Researcher: The target is N-acetylmuramoyl-L-alanine amidase from Clostridioides difficile.

Target sequence: FTSIHYNASDTTGHGVEVFYKLKDKNGGTTKTVATNILNRILEKFKLTNRGIKTRVLPSDSTKDYLYVLRSNDMPAVLVECAFLDNENDMSLINSSAKVKEMGTQIGKGIEDSLK

Starting binder: MSERIIVYVDVAFRDKNGNILLGQRIERTEDGLKRYLIYRNKDGELIEEEFEDPEEIERILELN

Here is the predicted structure of the unmutated complex.
């Protein structure tokens, strides 16, 4: 038996999605935050737009799947970026530059949401 | 209206020093917005560090 690391990483090898809280699915703060962050990221990164999403816990459809969203009372979202299909980028490139630019766009998305 | 918003990111972002970016927290104050970078350093410690502009993210993640 070998672990399957994932054929989806080959077919959806890169892209960005932003998960927001289930309670805001019909509108609300985390949905707005997710939308604005996604838009800012797509302005600067050539990533497939995977959209904003909610995801329920399989054992309880009234709860967020993601622990950080389920366990946190503050407005929270999670950015998932599948930018890791190139091992050369991870081993040889200063990842700080990608982190810095991603951080900038996330910050701008949050600022858009607070206005 | 919420005064604080947390954004978590995929843990795939790692700098050369072994720090792992976990996210940002932004807090509205009477003096404006305060921003905190949330990361785990190479020793496994959870750190929140205030910054004012994107240039400081590179400095923060290059500690040591």
């Amino acid at each position: 038996f070998t672990s399957i690391h994932y054929n989806a990483s080959d077919t959806t090898g890169h892209g960005v999605e932003v998960f927001y809280k289930l309670k805001d699915k019909n509108g609300g703060t985390t949905k707005t935050v997710a939308t604005n962050i996604l838009n800012r990221i797509l302005e600067k990164f050539k990533l497939t737009n995977r959209g904003i999403k909610t995801r329920v816990l399989p054992s309880d459809s009234t709860k967020d799947y993601l622990y950080v969203l389920r366990s946190n009372d503050m407005p929270a979202v999670l950015v998932e970026c599948a930018f890791l299909d190139n091992e050369n980028d991870m081993s040889l490139i200063n990842s700080s530059a990608k982190v810095k630019e991603m951080g900038t766009q996330i910050g701008k998305g949050i600022e858009d949401s607070l206005k | 209206m919420s005064e604080r918003i947390i954004v978590y990111v995929d843990v795939a972002f790692r700098d050369k020093n072994g720090n792992i970016l976990l996210g940002q927290r932004i807090e509205r104050t009477e003096d404006g917005l305060k921003r905190y970078l949330i990361y785990r350093n190479k020793d496994g410690e959870l750190i929140e560090e205030e910054f004012e502009d994107p240039e400081e993210i590179e400095r923060i993640l290059e500690l040591n």

Modeller: All structures and binding effects here are predictions, and experiments might show otherwise.

Researcher: What does I6V do in the binder's first strand?

Modeller: It outperforms the start in silico and becomes the template for further replacements. The Ile6 design has no reliable placement, whereas Val6 rests against target Met74 and forms backbone hydrogen bonds with Pro75 and Val77. The smaller side chain may let the strands pair.

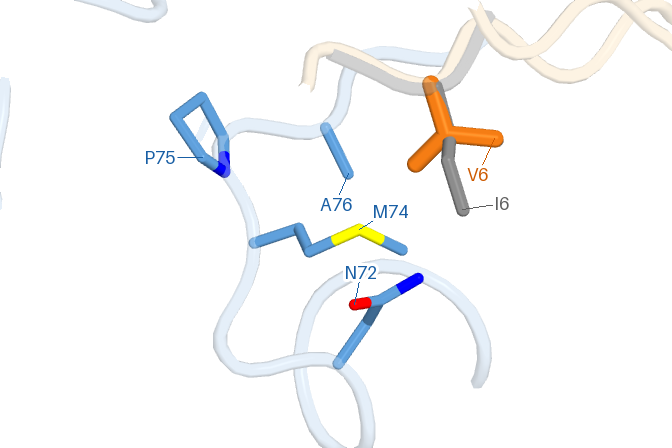
I6V near target Asn72, Met74, Pro75 and Ala76, with the old side chain gray, the new orange and target residues blue. Each close-up shows one of several predicted models, with close polar atoms joined by dashes; the text counts only contacts that most of the models share.

Researcher: And E58G, in the binder's helix?

Modeller: This mutant underperforms in silico, so the template stands. Glu58 lies against target Lys100, and with glycine the binder's position becomes uncertain. Losing that contact or loosening the helix may be costly in this template.

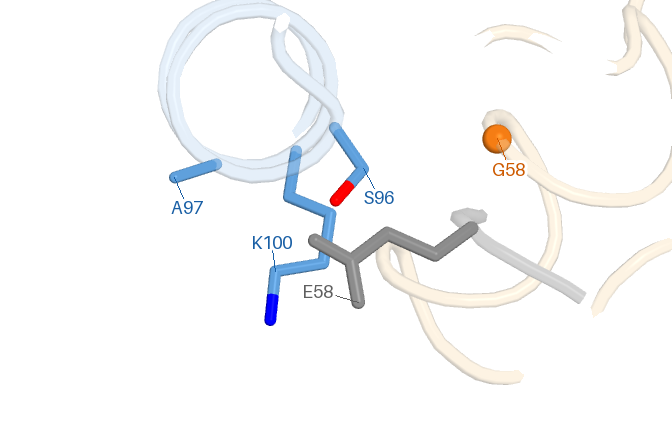
E58G beside target Ser96, Ala97 and Lys100.

Researcher: What about V7F, in the first strand?

Modeller: It underperforms the template in silico and is dropped. Val7 nestles among target Ile37, Val77, Ile106 and Ile110, while Phe7 gives no dependable complex. The patch is hydrophobic, but probably too cramped for a ring.

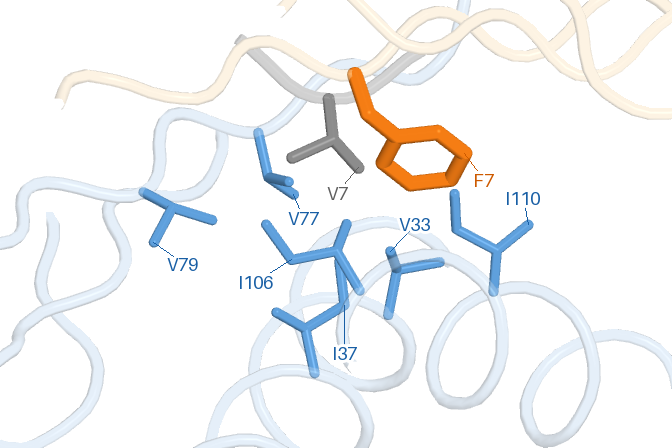
V7F among target Ile37, Val77, Ile106 and Ile110.

Researcher: How do R4S and R28K fare together?

Modeller: The pair outperforms in silico, and both are kept. In the first strand, Ser4 only grazes target Met74, where Arg4 made fuller contact. In the second, Lys28 retains arginine's hydrogen bond to the backbone of target Leu114 and also leans against that residue. Binder Glu58 gains a salt bridge to target Lys100, though binder Asp10 loses its backbone bond to target Cys81. Neither replacement can be credited alone.

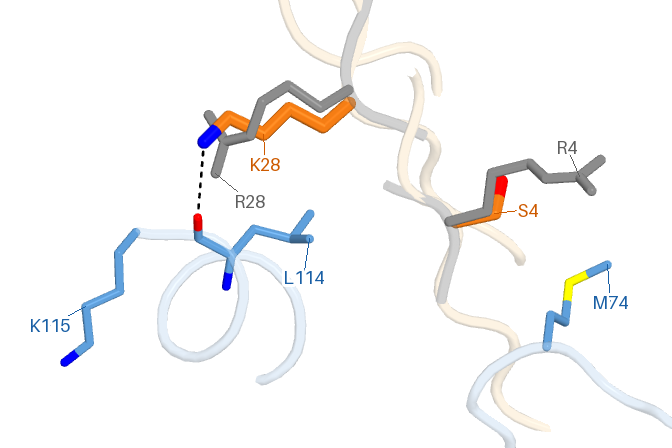
R28K and R4S with target Met74, Leu114 and Lys115.

Researcher: What comes of I5D, V9Y, F13W and R35H?

Modeller: The mutant underperforms by a wide margin in silico and is discarded. In the template, Ile5 sits among target Val33, Ile110 and Leu114, Val9 brushes target Val79 and Ile106, loop residue Phe13 meets target Ile93 and Val99, and Arg35 forms a salt bridge with target Glu111. The mutant cannot be placed reliably. Putting aspartate's charge in a hydrophobic patch is one plausible cause among several.

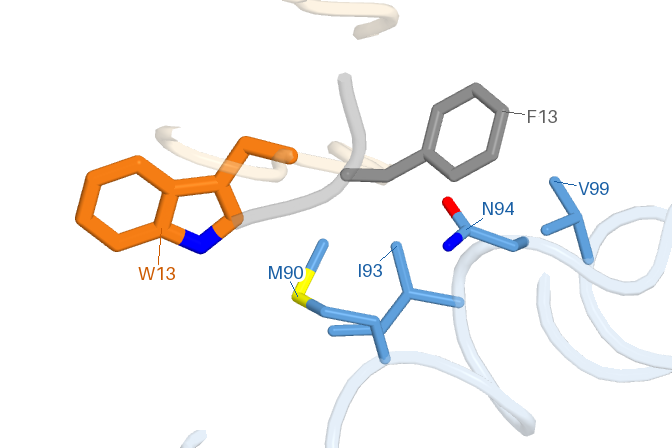
F13W laid onto the earlier design's pose, near target Met90, Ile93, Asn94 and Val99.

Researcher: And Y8F with A12P and N19P?

Modeller: In silico this outperforms the template and replaces it. Phe8 gives up tyrosine's hydrogen bond to target Asn72 but keeps the contacts with Val68 and Leu78 and the strand pairing, so the hydroxyl looks dispensable. Binder loop position 12 moves its light contacts from target Met90 and Ile93 to Cys81, Ala82 and Phe83, while position 19 has no lasting contact either way. Binder Asp10 regains its backbone bond to target Cys81. The prolines may stiffen the loops, but their share is unknown.

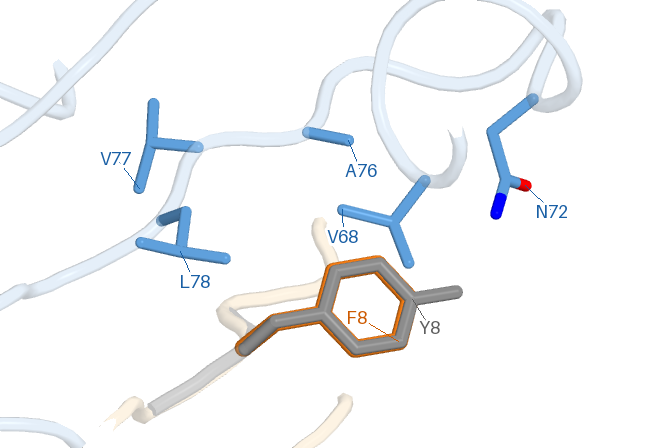
Y8F beside target Val68, Asn72 and Leu78.

Researcher: What does V7A do?

Modeller: It outperforms in silico and is carried forward. Of valine's partners, Ala7 keeps only target Ile110. However, binder Val9 and Leu22 gain hydrogen bonds from their backbones to target Tyr6, and binder Leu46 reaches target Ile4. A small side chain here may let the rest of the binder settle better.

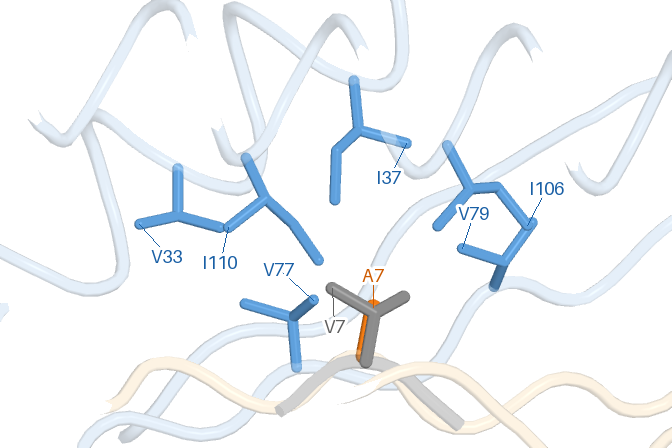
V7A among target Ile37, Val77, Ile106 and Ile110.

Researcher: And A7V combined with E58A?

Modeller: That combination underperforms in silico, and neither replacement stays. Val7 recovers its hydrophobic contacts, but binder contacts with target Ile4 and Tyr6 are lost. Ala58 only skims target Lys100, which glutamate lay against. This fits a preference for alanine at binder position 7, although the helix replacement may contribute.

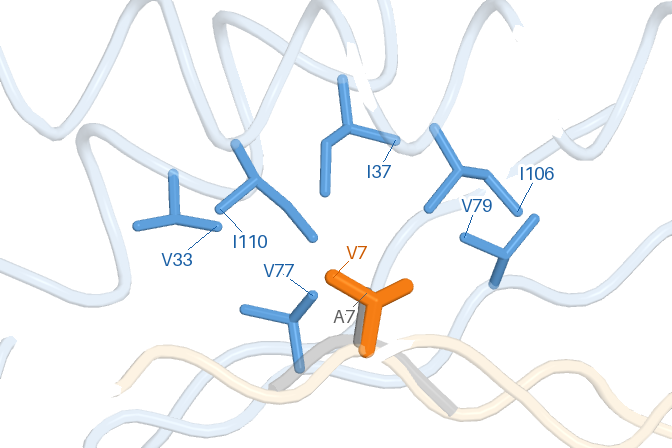
A7V facing target Ile37, Val77, Ile106 and Ile110.

Researcher: How about E3R, V11L, P54L and E58G?

Modeller: Together they outperform in silico, giving a new template. In the first strand, Leu11 adds target Met102 to valine's contact with Cys81, while Arg3 loses glutamate's faint touch on target Leu114. In the helix, Leu54 extends proline's contact with target Thr104 to Gly107 and Lys108. Gly58 hardly reaches target Lys100, and binder Glu55 loses its salt bridge there. Since E58G alone was unfavorable earlier, the added hydrophobic contact may be outweighing a cost.

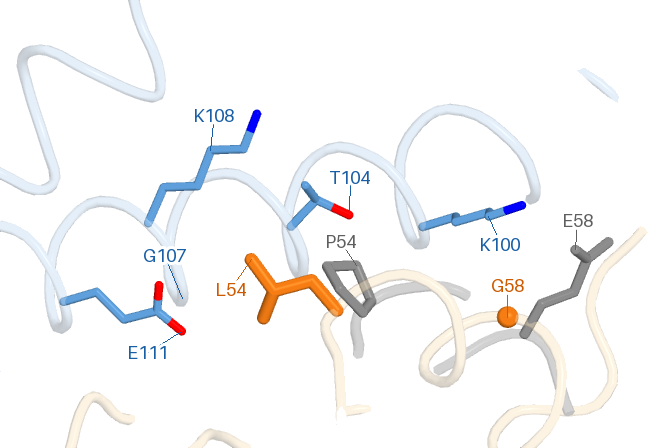
P54L and E58G along target Lys100, Thr104, Gly107 and Lys108.

Researcher: What happens with F8Y, R14E and K28Q?

Modeller: The mutant roughly matches the template in silico and is not adopted. Tyr8 restores the hydrogen bond to target Asn72, and Gln28 holds target Leu114 as lysine does. In the loop, Glu14 loses arginine's salt bridge to target Asp85 and hydrogen bond to Asn88. These changes may cancel, or each may matter little.

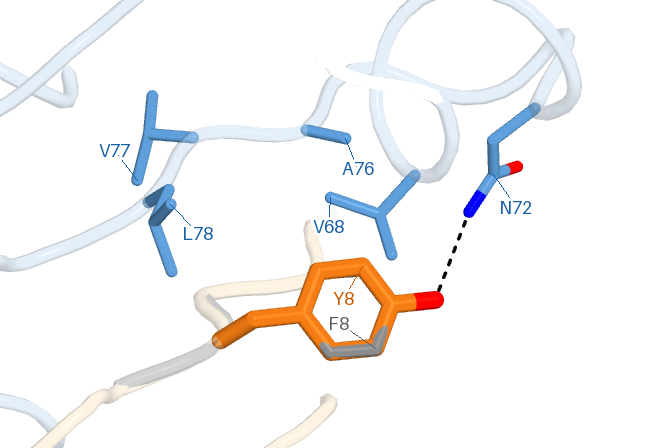
F8Y beside target Val68, Asn72 and Leu78.

Researcher: And V9A, K16H, R35Y and R59E?

Modeller: This set outperforms in silico and becomes the template, with a shifted pose. Ala9 touches target Val79 and Ile106 more lightly than valine. In the third strand, Tyr35 trades arginine's salt bridge with target Glu111 for a hydrogen bond and close contact. Binder Glu59 newly grazes target Lys100, and binder Glu55 regains its salt bridge there. Binder loop position 16 still has no steady partner, and Asp10 loses its backbone bonds to target Val79 and Cys81. A flatter strand and more negative charge near that lysine could both help, but neither is isolated.

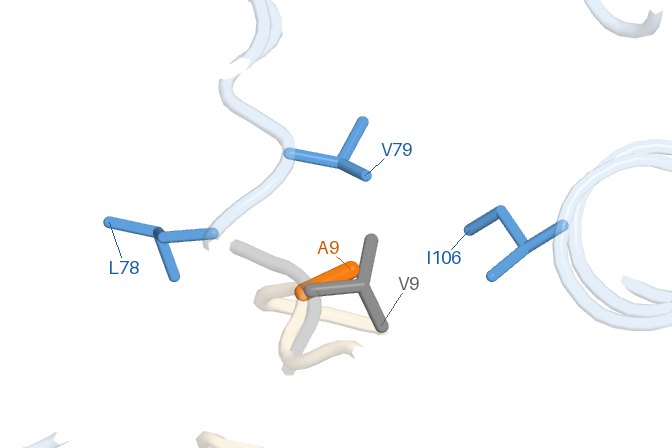
V9A near target Leu78, Val79 and Ile106.

Researcher: What of S4L, I5Y, F8Y and I26F?

Modeller: They underperform heavily in silico, leaving the template unchanged. The pose moves so that Leu4 occupies Ile5's former place against target Val33, Pro75 and Ile110, and Tyr5 takes up the backbone bonds to target Pro75 and Val77. Tyr8 loses the pairing Phe8 had and meets target Ile106, while Phe26 loses isoleucine's contact with target Gly107. The first strand appears to slip out of register, perhaps because tyrosine fits Ile5's site poorly.

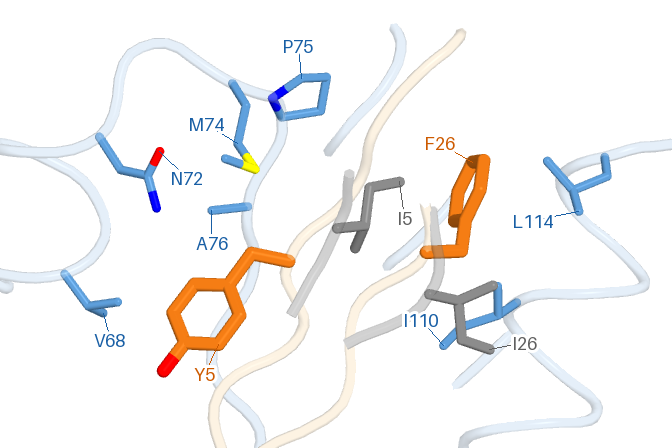
I5Y and I26F, with the old binder laid onto the new pose, near target Val68, Met74, Ile110 and Leu114.

Researcher: How do F8A, L33K, E55G and L61F fare?

Modeller: In silico the mutant greatly underperforms, and it is set aside. The template's Phe8 covers target Val68, its Leu33 meets target Glu111, its Glu55 pairs with target Lys100, and its Leu61 skims the same target helix. No trustworthy arrangement emerges afterwards. Removing the ring and the salt bridge may matter, but the effects cannot be separated.

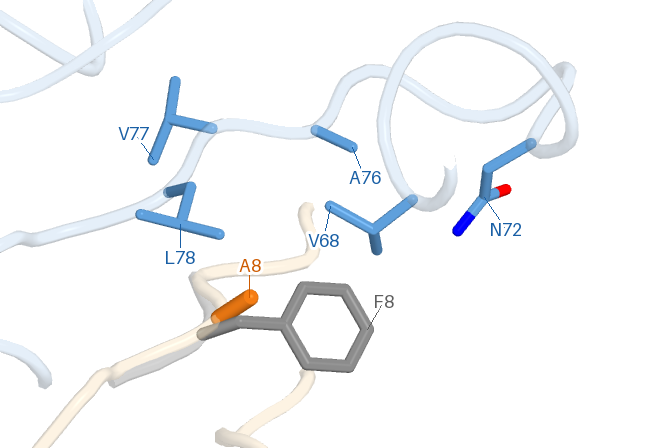
F8A beside target Val68, Val77 and Leu78.

Researcher: And V6I, Q24D and E62P?

Modeller: These underperform sharply in silico and are not kept. In the template, Val6 lies against target Met74 and Ala76, Gln24 hydrogen-bonds to the backbone of target Gly103, and Glu62 forms a salt bridge with target Lys100. The mutant's placement is uncertain, as with the Ile6 starting design. Isoleucine may crowd the pairing, but aspartate also lacks glutamine's reach and hydrogen-bond donor, and proline removes a charge and may distort the helix.

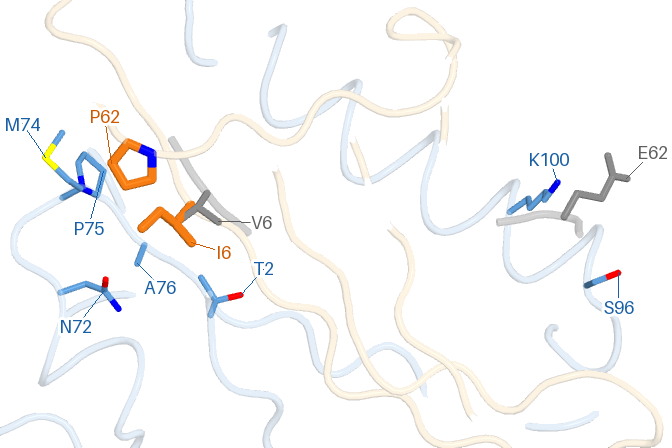
V6I and E62P with target Met74, Ala76, Ser96 and Lys100.

Researcher: What about V6F, F8D, A9W and E55D?

Modeller: The mutant underperforms by a long way in silico, so the template holds. Phe6 and Asp8 preserve the backbone pairing, but in a shifted pose Phe6 exchanges target Met74 for Val68, which binder position 8 no longer covers. Trp9 presses against target Val99, Gly103 and Ile106, where alanine's contacts were slight, and the shorter Asp55 loses the salt bridge to target Lys100. Extra bulk on the strand may displace the binder.

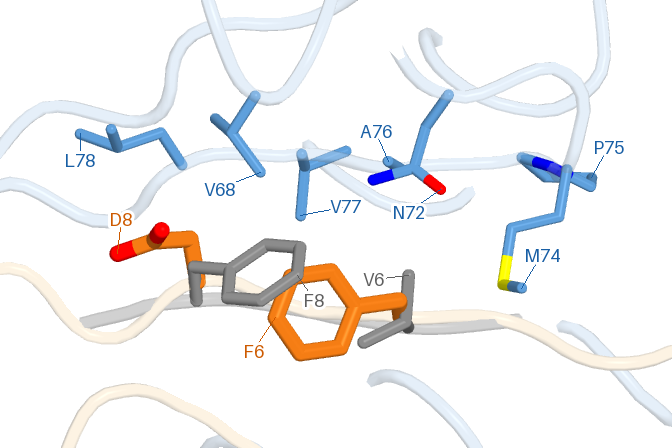
F8D and V6F near target Val68, Met74, Ala76 and Leu78.

Researcher: And K28W alone?

Modeller: It strongly underperforms in silico and is rejected. Trp28 contacts target Ile110 and Leu114 but loses lysine's hydrogen bond to the Leu114 backbone. The pose shifts, and binder Arg3 loses the hold it has on that residue in this template. Arginine, lysine and glutamine all make the bond from position 28, suggesting that this end of the target helix suits a slender, flexible donor.

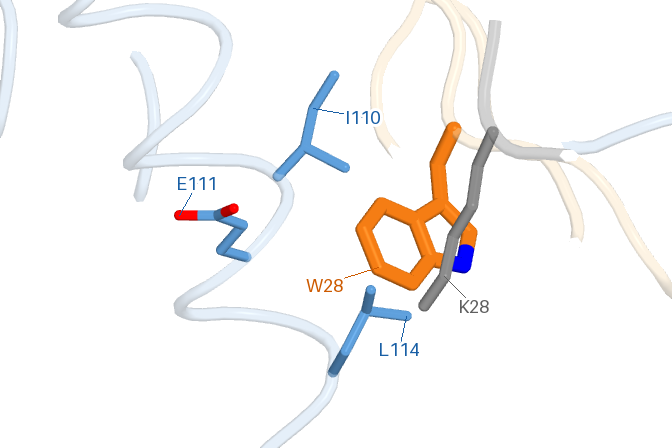
K28W, with the old binder laid onto the new pose, beside target Ile110, Glu111 and Leu114.

Researcher: Which design is best overall?

Modeller: The template formed by V9A, K16H, R35Y and R59E, which also carries E3R, R4S, I6V, V7A, Y8F, V11L, A12P, N19P, R28K, P54L and E58G. It far outperforms the start in silico, with a confidently predicted interface.

Final binder: MSRSIVAFADLPFRDHNGPILLGQRIEKTEDGLKYYLIYRNKDGELIEEEFEDLEEIGEILELN

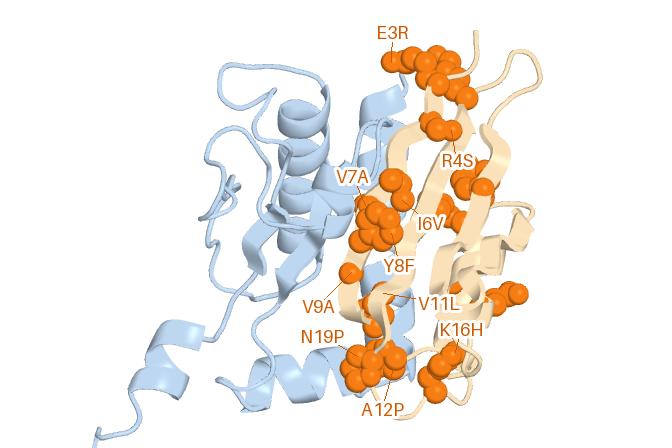
The final complex, with the target pale blue, the binder pale orange and side chains that differ from the start as orange spheres.

Researcher: So what does this target want from a binder?

Modeller: The predictions favor a strand that pairs, through binder positions 6 and 8, with the backbone of target Pro75, Val77 and Val79. Single replacements support valine at 6, alanine at 7, and lysine over tryptophan at 28, which bonds to the backbone of target Leu114.

With less certainty, they favor binder Ile5 and Ile26 against target Ile110 and Leu114, an aromatic ring at 8 over target Val68, and a small residue at 9. Along the target helix, binder Leu54 and Tyr35 cover the area around Glu111, while binder Glu55 and Glu62 complement target Lys100.

The predictions disfavor large rings at binder positions 7 and 28. Combined mutants also caution against charge at 5 or 8, added bulk at 5, 6 or 9, and losing the glutamates at 55 and 62.